Target, a carrier domain-containing protein from Streptomyces: MEDTAATASAPAERVRKVLFSVLGTSVDASRVGPDTDLWDAGMDSLLSVSLLVALEDEFDVEFPDELLTRETFSSVDRITAAVGTLVER

Starting binder, a 71-residue minibinder: SMVRKIEALFAEHPENQRVYEENRAKIEAIEDVDIKIRFLIYLYYRAEIKRLGIGREGRMALFRKIMARLQ

The two are predicted to dock like this:
């Protein structure tokens, strides 16, 4: 359990916070783990663009077209990885 | 349809319509309608930032205005 805390980065927790601020009560947070498919969990096109813009604001990044895929926004893990590559630029 | 509604937004200003045309191949290549809608809204948002010269602090207000027009 301490290993999870040591490997859980601030980016993933920040991503979760942004995600649930965008989704509000539309999705039960207890049902969303790091690899839960967000499209299956109730994300739709309008929520996903709201999430995209909110992530850009939170992390001060701009998503390139290559990352604007269904896969990138399919889970907290995928989003966190994508954001990680953009912050390092 | 949402796609047609967003396309009409682009057409309101020549600068935005040019951005749409520059990206037409990418737009038409997107088969998943949810992903296409997200791309179109995001593209329009970026086009409006550029057209209006919106600074970072005004971007969320702009985005909310765009979303209100779509709902």
């Amino acid at each position: 359990m301490e290993d999870t805390a040591a490997t859980a980065s601030a980016p993933a927790e920040r991503v979760r916070k942004v995600l649930f601020s965008v989704l509000g009560t539309s999705v039960d947070a207890s049902r969303v783990g790091p690899d839960t498919d967000l499209w299956d969990a109730g994300m739709d096109s309008l929520l996903s663009v709201s999430l995209l813009v909110a992530l850009e604001d939170e992390f001060d990044v701009e998503f390139p077209d290559e990352l604007l895929t269904r896969e990138t926004f399919s889970s907290v893990d995928r989003i966190t990885a994508a954001v990680g590559t953009l912050v390092e630029r | 349809s949402m796609v047609r509604k967003i396309e009409a937004l682009f057409a309101e200003h020549p600068e935005n319509q040019r951005v749409y045309e520059e990206n037409r191949a990418k737009i038409e290549a997107i088969e998943d309608v949810d992903i296409k809608i997200r791309f179109l809204i995001y593209l329009y948002y970026r086009a409006e930032i550029k057209r209006l010269g919106i600074g970072r602090e005004g971007r969320m207000a702009l985005f909310r205005k765009i979303m209100a027009r779509l709902q």

The site on the target was a largely hydrophobic strip (Leu46, Val49, Leu52, Val53, Leu68, Phe73), bordered by acidic residues (Glu56, Asp57, Asp60, Glu62, Asp65) and Arg70. The binder met it mainly with helices 3 and 4. All structures and binding effects here were computed, not measured, and may be mistaken.

## Variant 1: Tyr45Gln

Tyr45, on binder helix 3, rested against the target's Val53. Basically, Tyr45Gln pushed predicted binding sharply downward, and the starting design remained the running best. No reliable bound arrangement emerged. A flexible, polar amide was probably poor cover for a hydrophobic valine.

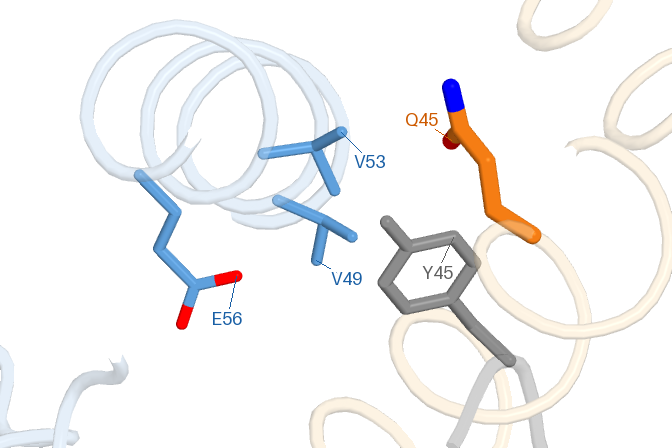
Tyr45Gln by target Val49, Val53 and Glu56, with the old side chain gray, the new one orange and target residues blue. These views use one predicted model apiece and draw its polar contacts as dashes; a bond that most other predictions lack is treated as absent in the text.

## Variant 2: Arg38Trp

Arg38, on binder helix 3, touched the target's Ser48, Val49 and Phe73 and hydrogen-bonded to its backbone at Leu68 and Thr69. Predicted engagement of the target by the Arg38Trp variant persisted essentially unchanged, and the swap was not kept. Tryptophan lost those bonds but also reached target Ser45 and Leu52, so broader packing may have compensated.

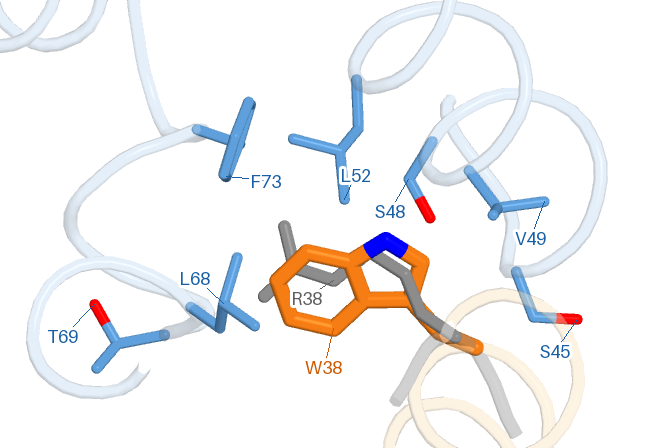
Arg38Trp among target Val49, Leu52, Leu68 and Phe73.

## Variant 3: Phe39His + Met60Trp + Phe63Leu

Binder Phe39 grazed the target's Asp65; on helix 4, Met60 met target Val53 and Asp57, and Phe63 covered target Val49, Ser50 and Val53. According to the prediction, these swaps made the binder much worse at holding the target, and they were dropped. Histidine reached target Leu68, tryptophan traded Asp57 for Ala54, and leucine lost Ser50. Binder Arg56 also lost contacts, suggesting that helix 4 sat less well.

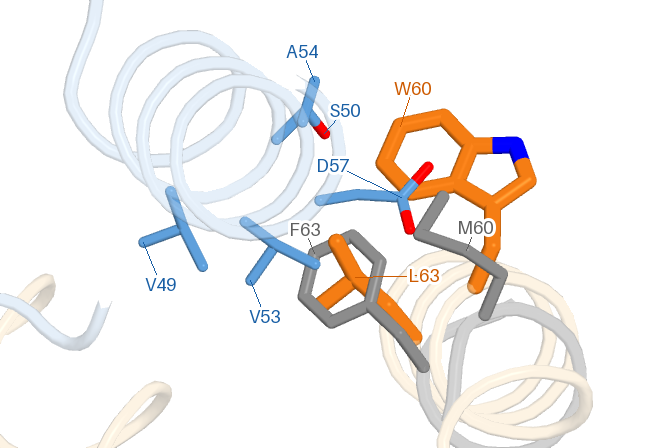
Phe63Leu and Met60Trp facing target Val49, Ser50, Val53 and Asp57.

## Variant 4: Arg38Tyr + Ile41Val

Binder Arg38 bonded to the target's backbone, and Ile41 leaned on target Val49. This variant, set against the running best, was a weaker predicted binder and was discarded. Valine still touched Val49, while tyrosine reached target Leu52 but left Leu68 and Thr69. That departure or the smaller valine could have been responsible.

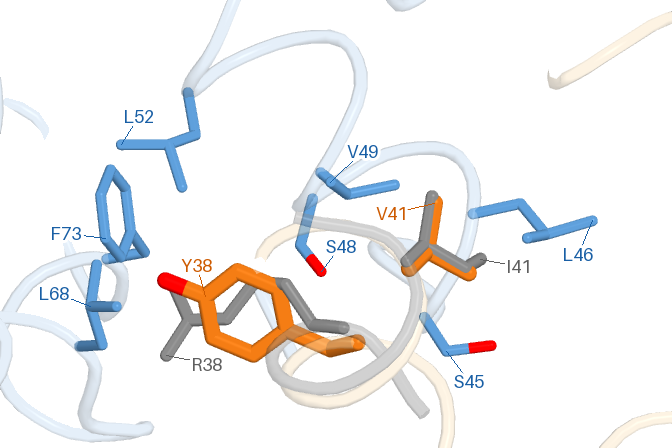
Arg38Tyr and Ile41Val near target Val49, Leu52 and Leu68.

## Variant 5: Gln71Tyr

Gln71, the binder's last residue, only brushed the target's Leu46. Our calculations indicated that Gln71Tyr disfavored complex formation, so glutamine stayed. Tyrosine made fuller contact with Leu46, which leaves the decline unexplained.

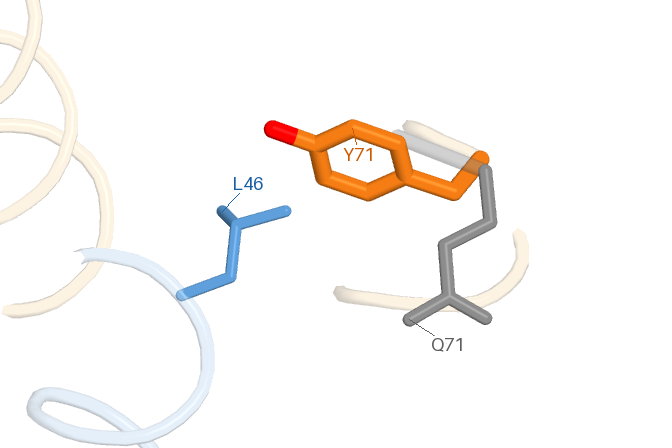
Gln71Tyr beside target Leu46.

## Variant 6: Lys26Ser + Ile41Tyr + Phe63Tyr

Lys26, on binder helix 2, formed a salt bridge with the target's Asp65, while binder Ile41 and Phe63 shared target Val49. Basically, the trio pushed predicted binding steeply downward and was rejected. The binder could not be placed with confidence. Losing a charge pair while crowding Val49 with tyrosines was a plausible cause.

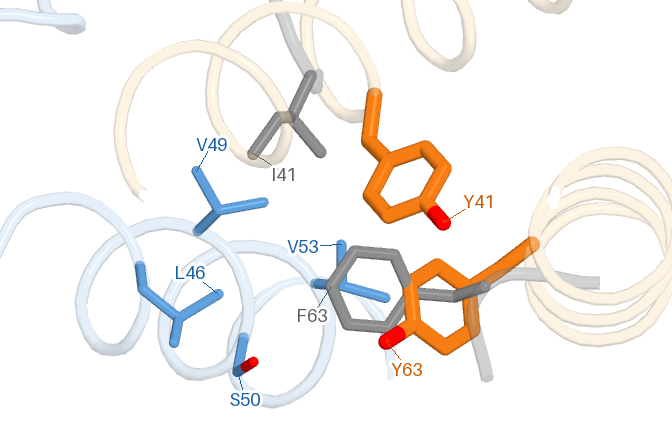
Phe63Tyr and Ile41Tyr around target Leu46, Val49 and Val53.

## Variant 7: Phe63Tyr + Met67Phe + Gln71Lys

Binder Phe63 covered the target's Val49, Ser50 and Val53, Met67 spanned target Leu46 and Val49, and Gln71 skimmed Leu46. Modelled engagement of the target waned, and the swaps were set aside. Tyrosine added hydrogen bonds to Ser50 and lysine still skimmed Leu46, but the new phenylalanine missed Val49. The polar gain perhaps failed to repay the lost hydrophobic cover.

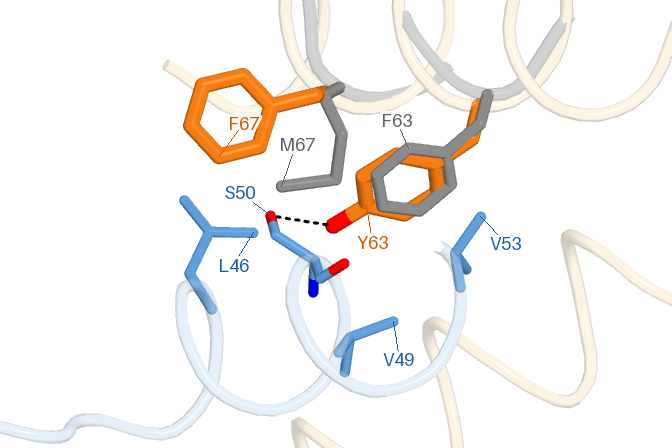
Phe63Tyr and Met67Phe against target Leu46, Val49 and Ser50.

## Variant 8: Asn23Lys + Arg56Lys

Asn23, on binder helix 2, had no lasting contact; binder Arg56 paired with the target's Asp60 and bonded to its Asp57 backbone. According to the prediction, the pair made the binder better at holding the target, and this became the running best. Binder Lys56 kept only the Asp60 pairing, while Lys23 formed a salt bridge with target Asp65, against which binder Phe39 also settled. Extra positive charge likely suited this acidic edge.

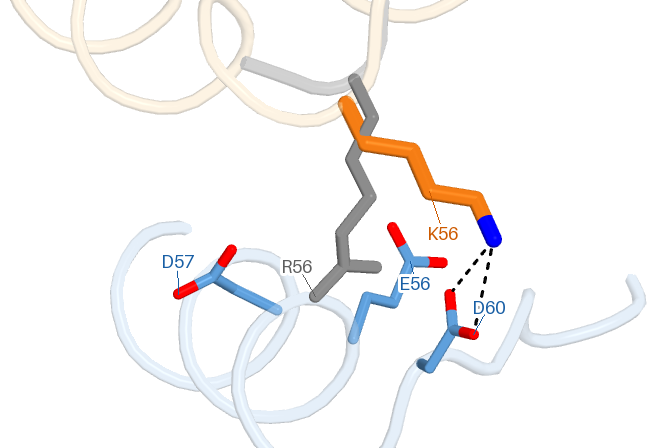
Arg56Lys near target Asp57 and Asp60.

## Variant 9: Ile37Glu + Tyr42Trp

On binder helix 3, Ile37 touched the target's Ser45, and Tyr42 lay against target Leu52, Leu68 and Glu56, hydrogen-bonding to the last. Set against the running best, this variant was a far weaker predicted binder and was abandoned. Glutamate lost Ser45; tryptophan kept the hydrogen bond but shifted its packing from Glu56 to target Asp65. Added negative charge near an acidic target, or the bulkier ring, may have hurt.

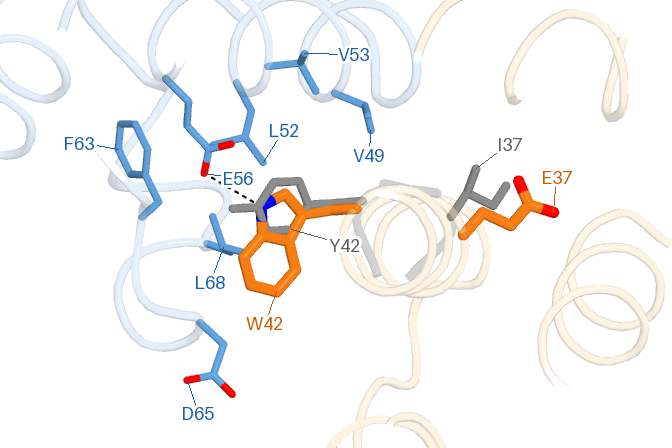
Tyr42Trp and Ile37Glu with target Leu52, Glu56, Asp65 and Leu68.

## Variant 10: Lys26Leu + Gln71Lys

Binder Lys26 paired with the target's Asp65, and Gln71 lightly touched target Leu46. Our calculations indicated that these swaps disfavored complex formation, so neither was retained. Both new residues lacked persistent target contacts. The missing salt bridge seemed the likelier cost, since leucine cannot complement a carboxylate.

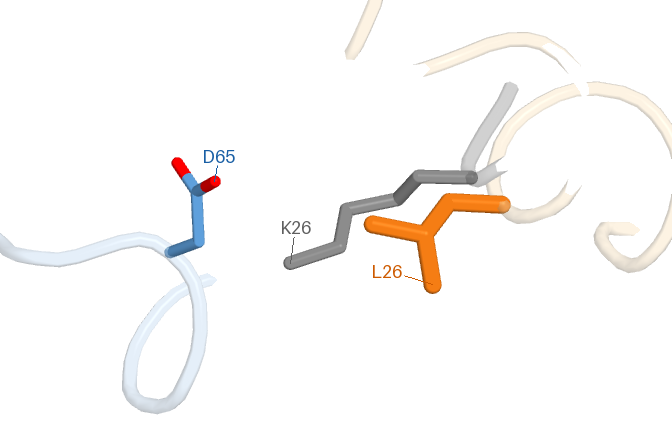
Lys26Leu beside target Asp65.

## Variant 11: Arg38Lys + Phe39Trp + Met60Gln

Binder Arg38 bonded to the target's backbone, Phe39 lay on target Asp65 and Leu68, and Met60 on target Val53 and Asp57. Basically, these swaps moved predicted binding almost nowhere, and the running best stood. Lysine now hydrogen-bonded to target Ser48, tryptophan to the Leu68 backbone and glutamine to Asp57. These bonds may merely have offset arginine's lost bonds and methionine's lost packing.

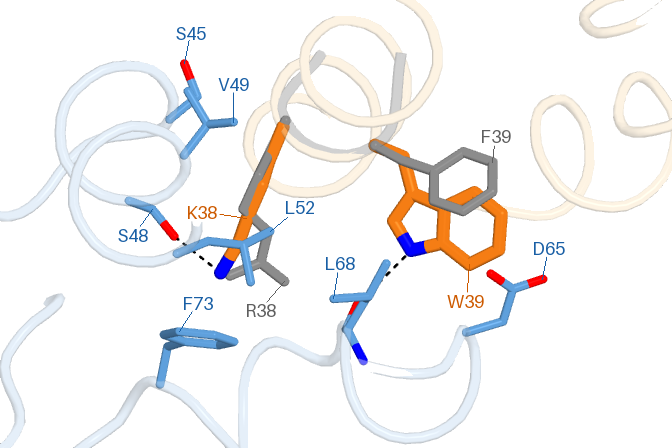
Arg38Lys and Phe39Trp near target Ser48, Asp65 and Leu68.

## Variant 12: Arg38Met + Leu62Glu + Phe63Pro

Binder Arg38 sat by the target's Ser48, Val49 and Phe73, Leu62 had no regular partner, and Phe63 covered target Val49, Ser50 and Val53. Predicted engagement of the target intensified, making this the running best. Methionine nestled against target Ser48, Leu68 and Phe73, glutamate stayed clear of the target, and proline lost Val49. Binder Asp34 gained a salt bridge with target Arg70. Removing a positive charge from this largely hydrophobic pocket may have helped, though no swap was isolated.

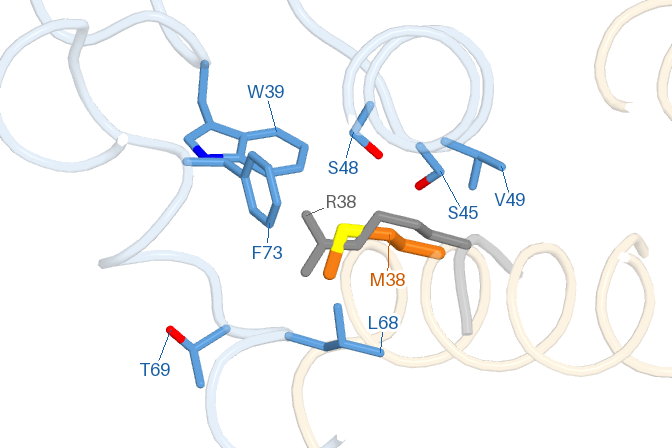
Arg38Met among target Ser48, Leu68 and Phe73.

## Variant 13: Asp32Asn + Ile41Met + Met60Phe

Asp32, in a binder loop, paired with the target's Arg70; Ile41 touched target Val49, and Met60 target Val53, Ala54 and Asp57. According to the prediction, the swaps made the binder worse at holding the target, and none was adopted. The new methionine added target Leu46, but asparagine and phenylalanine lost their partners. Binder Asp34 also released Arg70, so lost charge pairing probably contributed.

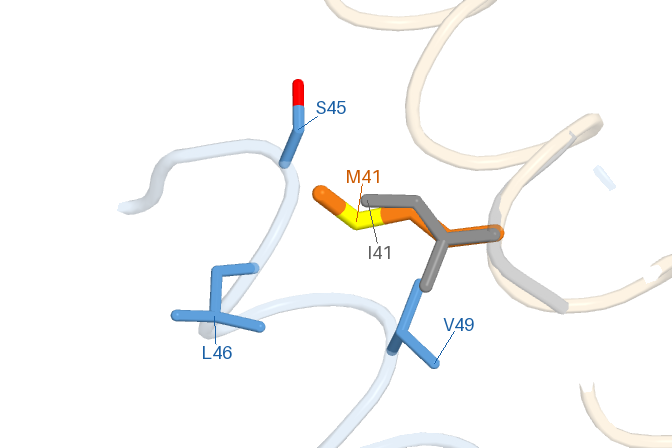
Ile41Met near target Leu46 and Val49.

## Variant 14: Tyr45Val

Binder Tyr45 still rested on the target's Val53. The Tyr45Val variant, set against the running best, was a weaker predicted binder, so tyrosine stayed. Valine only grazed target Val49 and Val53. Together with the glutamine result, this suggested that the position needed both reach and a broad nonpolar face.

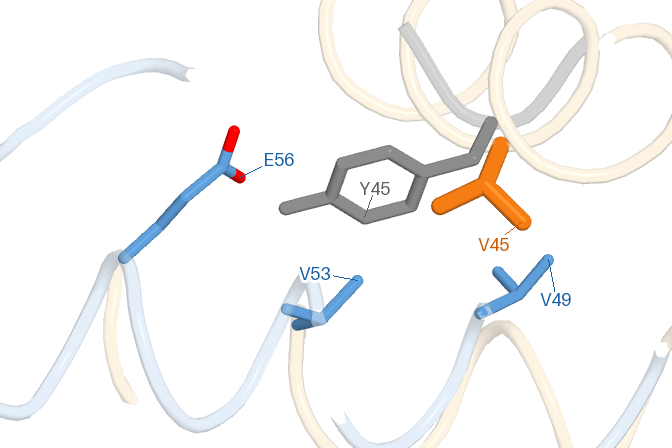
Tyr45Val facing target Val49 and Val53.

## Variant 15: Pro63Phe

Binder Pro63 touched the target's Ser50 and Val53. Our calculations indicated that Pro63Phe favored complex formation, and it joined the running best. The restored phenylalanine regained target Val49, as did binder Met67, and removing proline probably steadied helix 4. The gain in variant 12 therefore seems to have come from its other swaps.

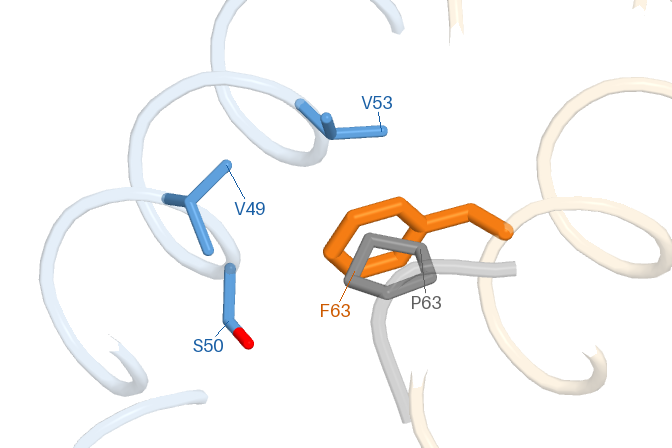
Pro63Phe over target Val49, Ser50 and Val53.

## Variant 16: Asp34Gln + Met38Tyr + Gln71Arg

Binder Asp34 paired with the target's Arg70, Met38 touched target Ser48, Val49, Leu68 and Phe73, and Gln71 had no stable contact. Basically, the set pushed predicted binding far downward and was not kept. The new glutamine met target Asp44 instead of Arg70, tyrosine gained Ser45 and Leu52 but left Leu68, and arginine found no partner. Broken salt bridges, including binder Lys26's with target Asp65, likely mattered.

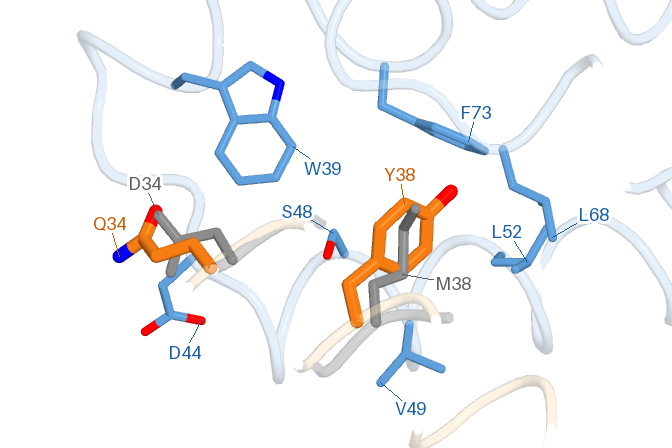
Met38Tyr and Asp34Gln near target Asp44, Leu52, Leu68 and Phe73.

## Variant 17: Ile37Gln

Binder Ile37 lay against the target's Ser45. Computed engagement by the Ile37Gln variant persisted about unchanged, and isoleucine stayed. Glutamine kept the contact and added a hydrogen bond, so this spot apparently tolerated a neutral polar residue.

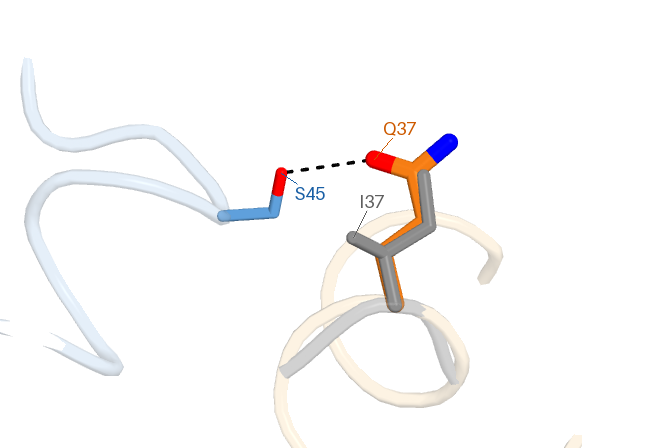
Ile37Gln beside target Ser45.

## Variant 18: Ala8Glu + Lys56Arg

Ala8, on binder helix 1, made no sustained contact, and binder Lys56 paired with the target's Asp60. According to the prediction, the swaps made the binder no better or worse at holding the target, and were not adopted. Glutamate found no partner and arginine kept the pairing, although binder Lys26 lost its salt bridge. Either basic residue seemed adequate at 56, pointing tentatively to Lys23 for the gain in variant 8.

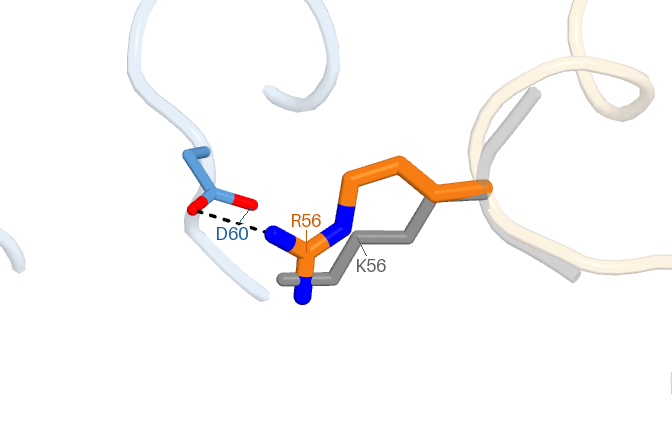
Lys56Arg beside target Asp60.

## Variant 19: Met38Tyr + Arg46Tyr + Gln71Arg

Binder Met38 occupied the pocket by the target's Leu68 and Phe73, Arg46 formed a salt bridge with target Glu62, and Gln71 was unpartnered. Set against the running best, this variant was a much weaker predicted binder and was dropped. Tyr38 again left Leu68, and the other new residues held no contact. Binder Arg59 took over Glu62, but binder Asp34 lost target Arg70; the disturbed pocket and charge pairs may have shared the blame.

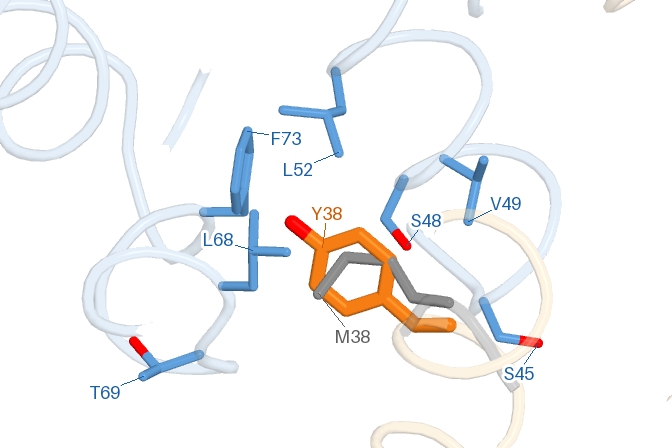
Met38Tyr among target Val49, Leu52, Leu68 and Phe73.

## What the target wants

The overall best was variant 15, carrying Asn23Lys + Arg38Met + Arg56Lys + Leu62Glu, with a confidently modelled interface and far better predicted binding than the start.

Final binder: SMVRKIEALFAEHPENQRVYEEKRAKIEAIEDVDIKIMFLIYLYYRAEIKRLGIGKEGRMAEFRKIMARLQ

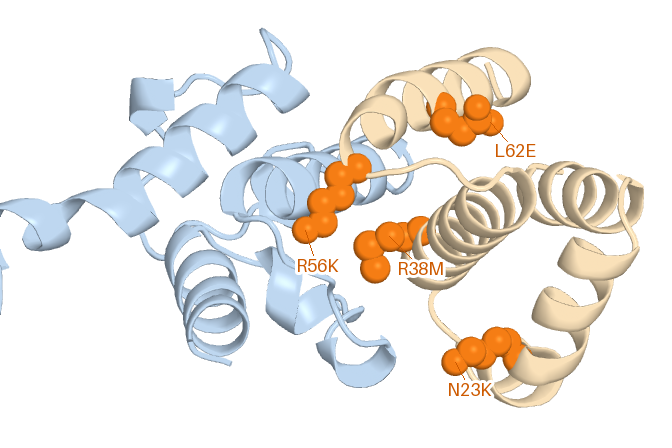
The final complex, with the target pale blue, the binder pale orange and side chains differing from the start as orange spheres.

The predictions favored hydrophobic cover of the target's Val49 and Val53. Single swaps supported aromatic rings at binder positions 45 and 63, surrounded by the binder's Ile41, Met60 and Met67. Binder Tyr42 combined packing with a hydrogen bond to target Glu56. The best design placed methionine at binder 38, against target Leu68 and Phe73, though that position tolerated several side chains.

Around this core, the predictions favored complementary charges: basic residues at binder 23 and 26 for target Asp65, at 46 for Glu62 and at 56 for Asp60, and aspartates at binder 32 and 34 for target Arg70. That evidence came from combined swaps.

They disfavored valine or glutamine at binder 45, proline at 63 and tyrosine at 71. Tyrosine at 38 and the removal of these charges appeared only in combinations, all with weaker predicted binding. An added contact or hydrogen bond did not by itself promise a gain.